The target is a glutaredoxin domain-containing protein from Halobacillus: MNVLYTIDGCHMCAEARKSLLDRHIPFKEVNLFRTPGAQKQLKERFGEVYVPVVLTSAASIKGKEIFTHSFHSITNK

The starting binder is a 124-residue nanobody: QVQLQESGGGLVQAGGSLRLSCATSTHTFSSHDIAWFRQAPGKEREFVAVLGSSRDRIDYANSVKNRFTISRDNAKNTVYLQMNSLKPEDTAVYYCAAFRFRDLEGVGILEMNWGQGTQVTVSS

The two are predicted to dock like this:
Amino acid sequence: MNVLYTIDGCHMCAEARKSLLDRHIPFKEVNLFRTPGAQKQLKERFGEVYVPVVLTSAASIKGKEIFTHSFHSITNK
Amino acid sequence: QVQLQESGGGLVQAGGSLRLSCATSTHTFSSHDIAWFRQAPGKEREFVAVLGSSRDRIDYANSVKNRFTISRDNAKNTVYLQMNSLKPEDTAVYYCAAFRFRDLEGVGILEMNWGQGTQVTVSS
């Protein structure tokens, strides 16, 4: 499961969400302003609160890299 | 560093209105994103409203949508939170925060700067 971390009022977060949707990449969104403890979780994991960031099962994809990362958008089994 | 001061809190009856102000003496708000949060006793601080440096980036918590309005006056270097139709559950300390993204090699890092808070008490 891909998890997109955002905040309200973040332009790059909105662009990242649109990019994932347009590419048909499935994801869950966690809003750091609206999810208690989520900022602390990211700071503990990365030392800083990076936004936007996508956590996959295998990796973390931060900032502008989200727009070029493949995410294997088509699920073939 | 952005230094923030909230004002305009107080005691009001349910159904009433208050306008909170968030001002800085050290920066202009035209270049900063501003959010309001609140914290009731025994609860975690929760999001209320955000005003991005662009007018297209306004949003509200569902619990205050259509009752609260965030705005700014750049000439006065002040952001406002107009609170209408107040309810007892709106009772909290209200904090404004200035936030921005520090760019580090193409990755945004969230920086938050908080005010001291202003008490809002809504009696039934």

The site spans target loops around I7 to M12, F33 to G37 and E48 to V51, with K62 at its edge. In the starting complex, the binder's CDR3 lays hydrophobic side chains against target I7 and F33 and pairs its backbone with target V49 and V51. CDR2 faces target D8 and G9, while framework residues F37 and F47 help cover target F33. Numbering is sequential along each chain and follows no antibody scheme.

All structures and binding effects here are computed, not measured. Each variant is built on the best design so far, called the working design, and edits are always to the binder.

## Variant 1: A35Y, L110I

A35 in CDR1 only grazes target F33, while L110 in CDR3 rests against target I7 and V49 and shares a backbone hydrogen bond with the latter. Assuming the binder acquires A35Y and L110I, the complex is predicted to be less stable. No reliable pose emerges. Either tyrosine's bulk or isoleucine's branching near the backbone could spoil the fit.

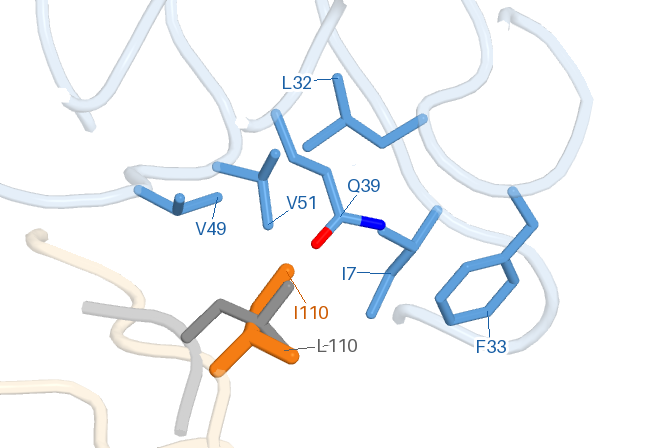
L110I is shown with the old side chain gray, the new one orange, and target residues including I7, F33 and V49 blue. Each close-up shows one of several predicted models, with close polar atoms joined by dashes; only those that persist from model to model count as bonds in the text.

## Variant 2: V50L, R57V

In CDR2, V50 contacts target D8 and G9, and R57 lies against target G9 and H11, hydrogen-bonding to the G9 backbone. With V50L and R57V in place, predicted binding stays about level, and neither is kept. L50 still touches target D8, but V57 has no steady partner, suggesting that the arginine's contacts are dispensable.

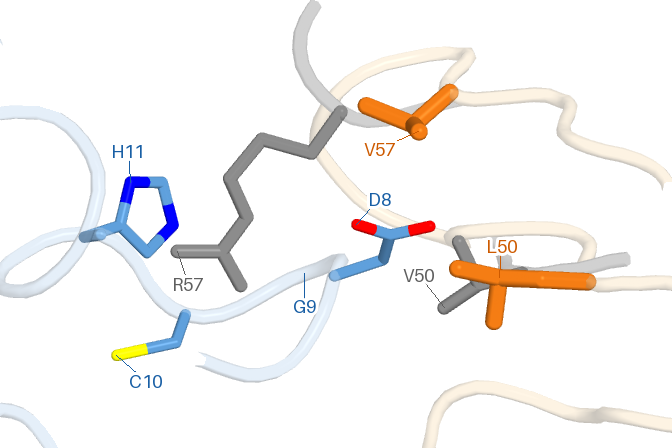
V50L and R57V are shown with target D8, G9, C10 and H11.

## Variant 3: V50I, R102L

V50 sits against target D8 and G9, and R102 in CDR3 just reaches target E48. Modelling of V50I with R102L places the pair below the working design. The pose is too uncertain to read contacts from, so the loss could reflect crowding at 50, the missing charge at 102, or both.

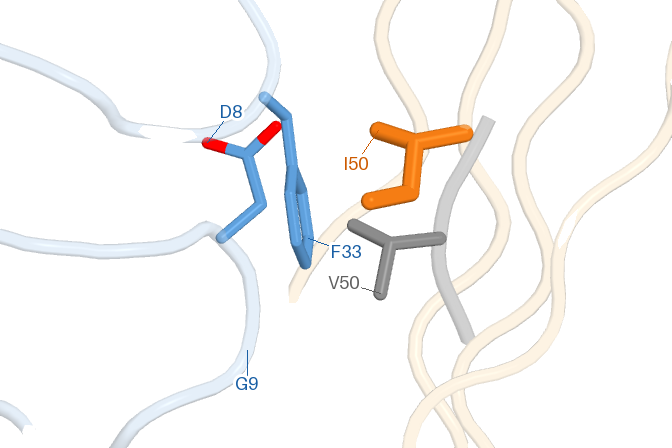
V50I is shown with target D8, G9 and F33.

## Variant 4: F99L

F99 in CDR3 sets its ring against target I7 and F33. If the binder acquires F99L, the complex is expected to be less stable. There is no dependable pose, but a smaller, nonaromatic side chain plausibly covers this hydrophobic patch less well.

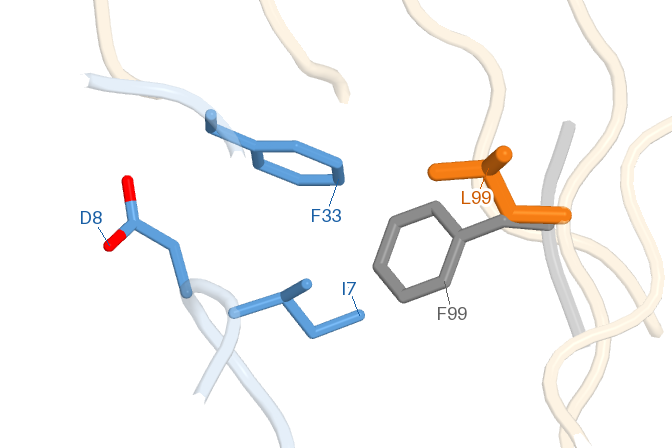
F99L is shown with target I7, D8 and F33.

## Variant 5: F99Y

F99Y adds a hydroxyl to that same ring beside target I7 and F33. With it in place, predicted binding rises, and the edit joins the working design. Y99 stays on target F33 and hydrogen-bonds to the backbone of target D8. That bond probably outweighs the losses: contact with target I7, F47's contact with target D8, and R57's bond to target G9.

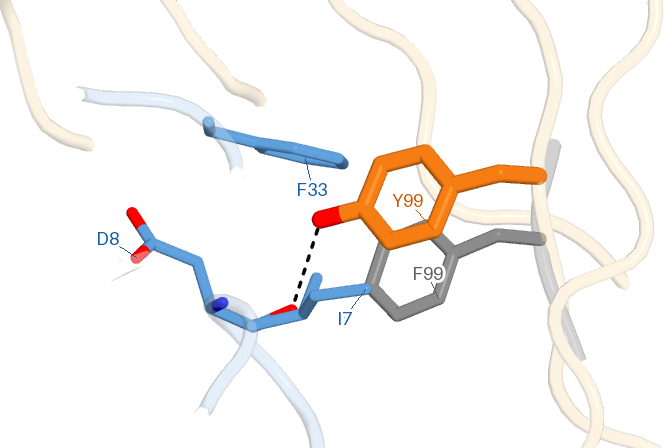
F99Y is shown with target I7, D8 and F33.

## Variant 6: G106M, V107Q

In CDR3, G106 skims target M12, P52, G63 and K64, while V107 leans on target Y50 and K62. The calculation ranks G106M with V107Q below the working design. Both new residues make only glancing contact, so this stretch may have little use for longer side chains, though neither edit can be blamed alone.

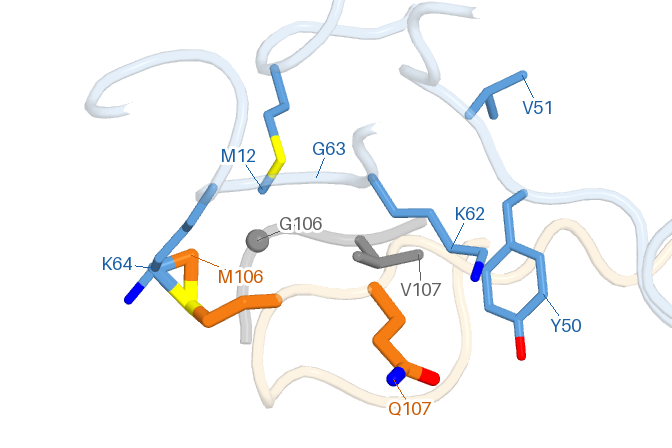
G106M and V107Q are shown with target residues including Y50, K62 and K64.

## Variant 7: V107A

V107A trims the valine that contacts target Y50 and K62. Once the binder acquires it, the modelled complex is more stable, and the edit is kept. A107 only brushes target Y50, V51 and G63, while binder V50 picks up contact with target D8. The local contacts do not explain the gain; perhaps a smaller residue lets the loop settle more comfortably.

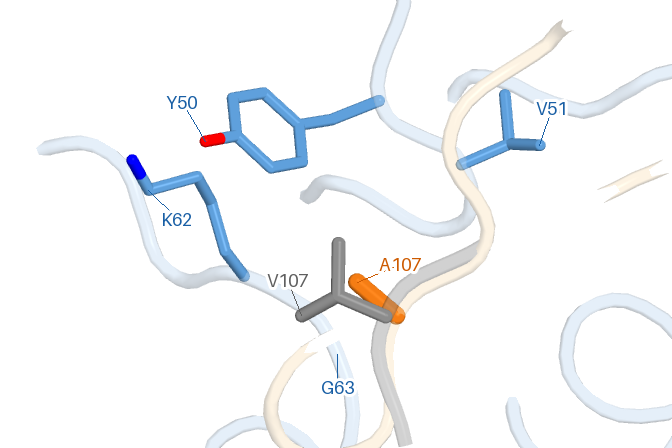
V107A is shown with target Y50, V51, K62 and G63.

## Variant 8: I109N

I109 in CDR3 lies across target E48 and Y50. With I109N in place, predicted binding falls sharply. N109 hydrogen-bonds to target E48 but leaves target Y50, and binder E105 gains a salt bridge to target K64. These polar contacts apparently cannot replace the nonpolar surface that isoleucine offers.

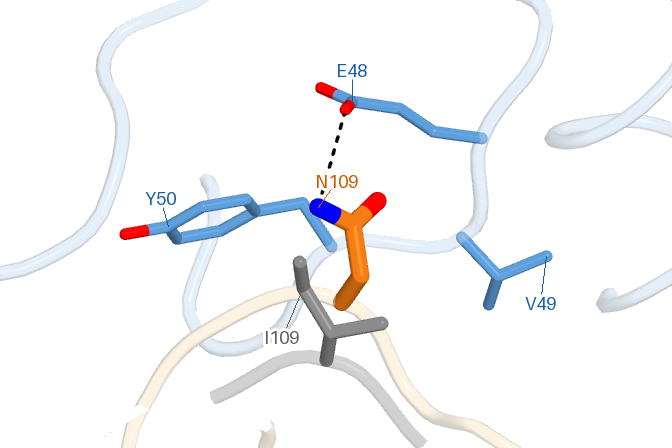
I109N is shown with target E48, V49 and Y50.

## Variant 9: D33E

D33 in CDR1 makes slight contact with target D8 and G9. Modelling puts D33E far below the working design. E33 has no steady target contact, leaving the size of the loss unexplained. The longer side chain might bring its negative charge nearer target D8 or disturb neighbouring binder loops.

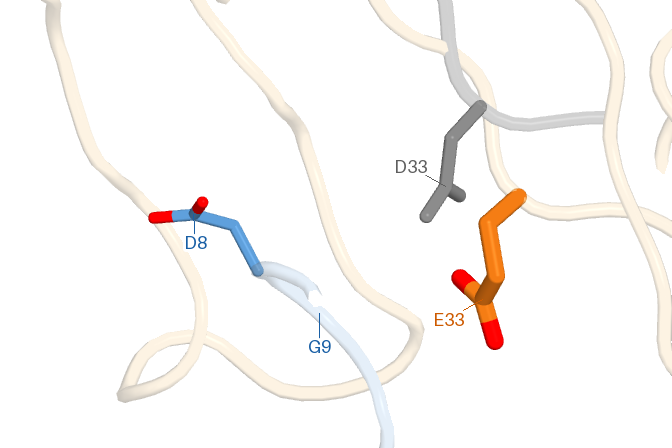
D33E is shown with target D8 and G9.

## Variant 10: G108P, I109R

G108 shares a backbone hydrogen bond with target V51, and I109 covers target E48 and Y50. Assuming the binder takes on G108P and I109R, the complex is predicted to be more stable, so both carry forward. P108 keeps the backbone bond and adds contact with target M12. R109 preserves isoleucine's contacts and forms a salt bridge with target E48. Proline may stiffen the loop while arginine supplies both a nonpolar stem and a complementary charge, but their contributions cannot be separated.

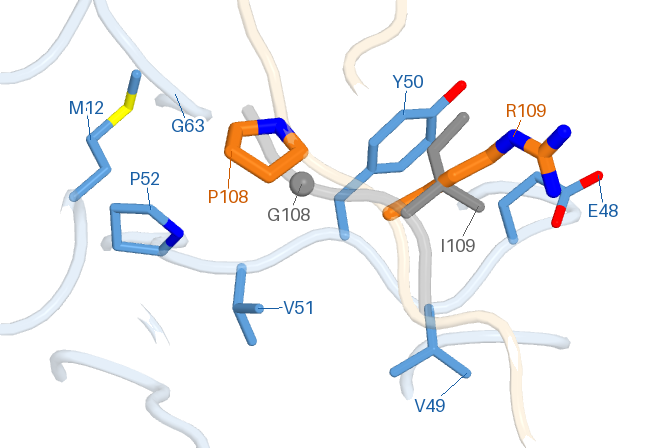
G108P and I109R are shown with target residues including M12, E48, Y50 and V51.

## Variant 11: D59Y, Y99L, G106N

D59 in CDR2 forms a salt bridge with target R34, close to the like charge of target D8. Y99 engages target D8 and F33, and G106 now shares a backbone bond with target K64. With D59Y, Y99L and G106N in place, computed binding drops steeply.

N106 keeps its backbone bond. Y59 touches target D8 and G9 but gives up the salt bridge, and L99 loses the hydrogen bond and hardly reaches target F33. Binder F47 also leaves target R34. The losses at 59 and 99 seem the likeliest causes.

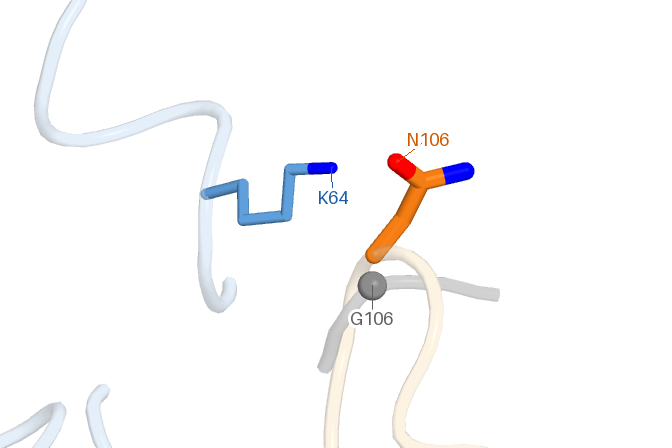
G106N is shown with target K64.

## Variant 12: R57Y

R57 now simply rests on target G9. The prediction places R57Y about level with the working design, so arginine stays. Y57 contacts and hydrogen-bonds to target D8, while binder Y60 loses its backbone bond to target R34. These changes may cancel, or position 57 may matter little, as variant 2 also suggests.

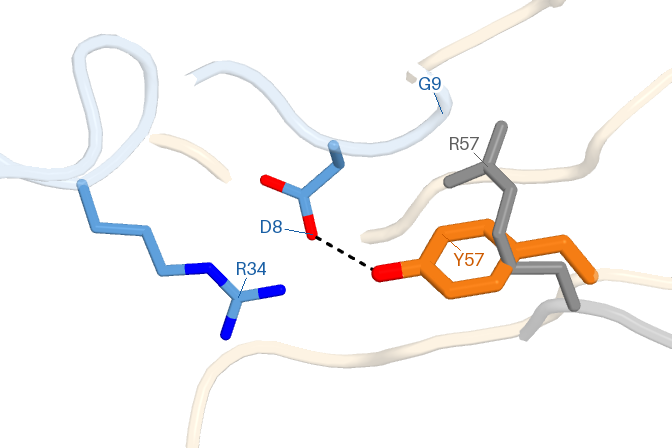
R57Y is shown with target D8, G9 and R34.

## Variant 13: R57H, D59Q, Y99H

R57 touches target G9, D59 pairs with target R34, and Y99 links target D8 and F33. Should the binder acquire R57H, D59Q and Y99H, the complex is expected to be far less stable. The new residues touch target G9, D8 and F33 respectively, but the salt bridge and tyrosine's hydrogen bond disappear, as does G106's bond to target K64. As in variant 11, suspicion falls on 59 and 99 without isolating either.

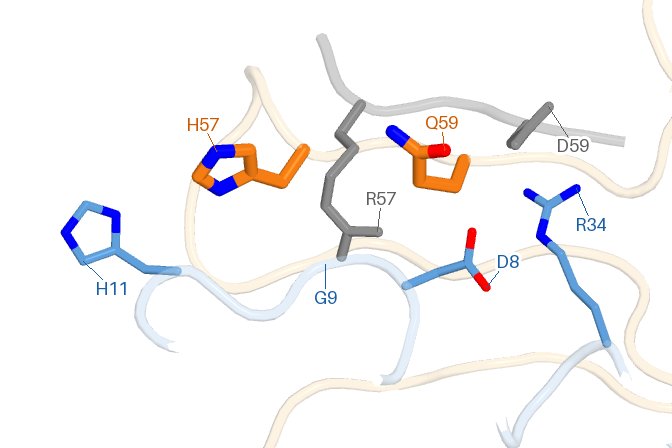
R57H and D59Q are shown with target D8, G9, H11 and R34.

## Variant 14: F101Y

F101 in CDR3 nestles among target I7, G9, C10 and V51. With F101Y in place, predicted binding falls a long way. Y101 keeps these contacts except target G9 but gains no hydrogen bond, and G106 loses its bond to target K64. Unlike at 99, the hydroxyl finds no target partner, so it probably crowds the site or is buried at a cost.

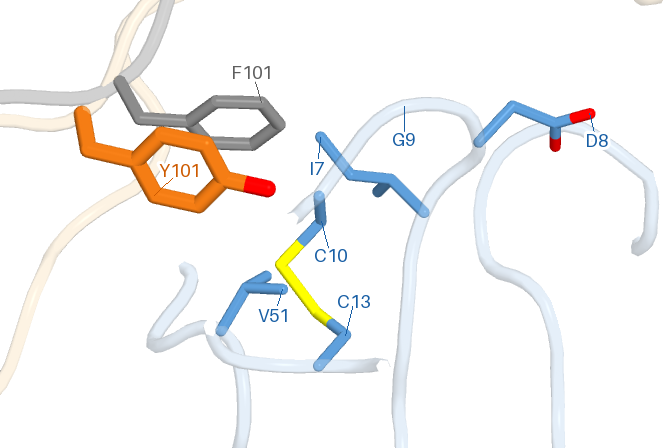
F101Y is shown with target residues including I7, C10, C13 and V51.

## Variant 15: S31K, G52I

Neither S31 in CDR1 nor G52 in CDR2 contacts the target consistently. Modelling ranks S31K with G52I above the working design, and both are kept. K31 still has no steady partner, whereas I52 reaches target D8 and G9; binder Y60 loses its bond to target R34. Filling a gap at 52 is the likelier source of the gain, although a longer-range effect of lysine's charge remains possible.

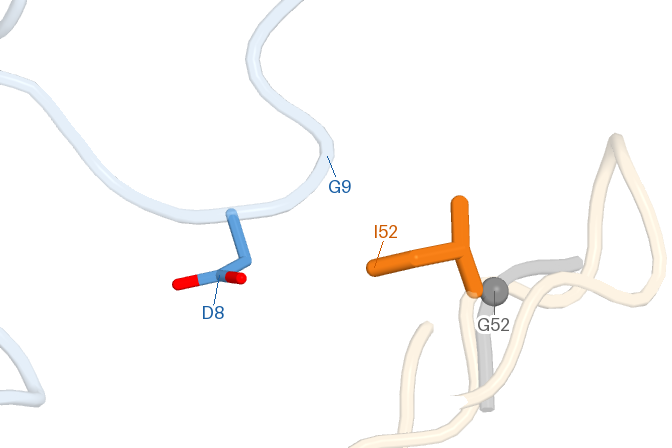
G52I is shown with target D8 and G9.

## Variant 16: R109K

R109 lies along target E48 and Y50, at this stage without a salt bridge. Given R109K, the modelled complex is about as stable as before, and arginine remains. K109 makes the same contacts, suggesting that either long, positive side chain serves here.

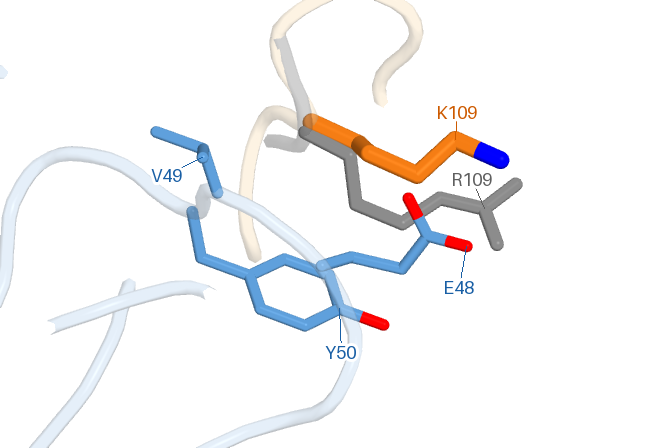
R109K is shown with target E48, V49 and Y50.

## Variant 17: F101L, D103P, E105G

F101 contacts target I7, G9, C10 and V51, while D103 and E105 only graze target M12 and K64 respectively. With F101L, D103P and E105G in place, predicted binding rises, and all are kept.

L101 holds target I7, C10 and V51, while P103 and G105 make no steady contact. Elsewhere, E44 gains contact with target G37, Y99 with target I7, and L110 with target Q39. A smaller hydrophobe and a reshaped CDR3 may seat the binder better, but no single edit can take the credit.

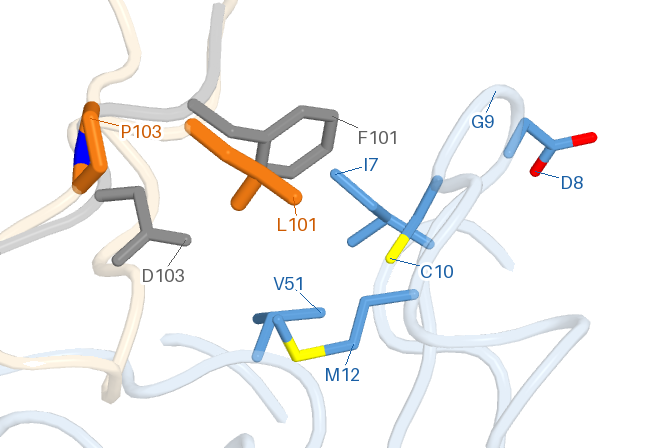
F101L and D103P are shown with target residues including I7, C10, M12 and V51.

## What the target wants

Variant 17 is the best design overall, predicted to bind far better than the start. It carries S31K, G52I, F99Y, F101L, D103P, E105G, V107A, G108P and I109R.

Its sequence is: QVQLQESGGGLVQAGGSLRLSCATSTHTFSKHDIAWFRQAPGKEREFVAVLISSRDRIDYANSVKNRFTISRDNAKNTVYLQMNSLKPEDTAVYYCAAYRLRPLGGAPRLEMNWGQGTQVTVSS

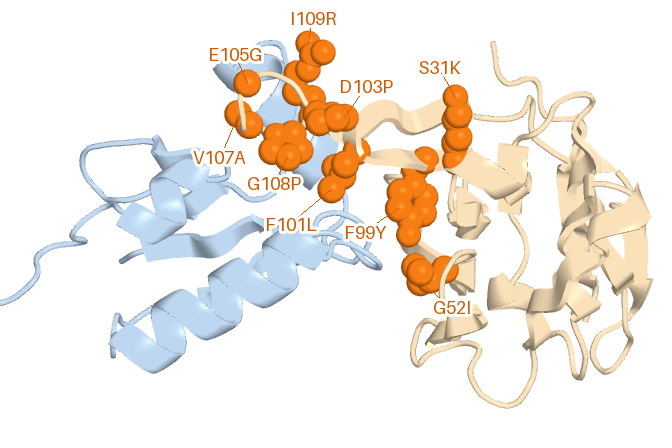
The whole final complex shows the target in pale blue, the binder in pale orange, and side chains that differ from the start as orange spheres.

The confidently modelled final interface centres on target I7 and F33, covered by binder F37, F47, Y99, L101, L110 and M112. Backbone bonds join binder G106, P108 and L110 to target K64, V51 and V49. Salt bridges join binder E44, D59 and R109 to target K40, R34 and E48.

The predictions favor tyrosine at 99, where its hydroxyl has a partner, a nonpolar side chain at 101, and a small one at 107. At 109 they favor enough hydrocarbon to lie along the target's E48 to Y50 loop, with arginine and lysine about equal. Proline at 108 and isoleucine at 52 belong to favored combinations, while 57 appears tolerant.

They argue against leucine at 99, tyrosine at 101, asparagine at 109 and glutamate at 33. Less directly, they discourage replacing D59 or lengthening 106 and 107 together. An added polar contact is no guarantee of better predicted binding, especially when it costs close nonpolar packing.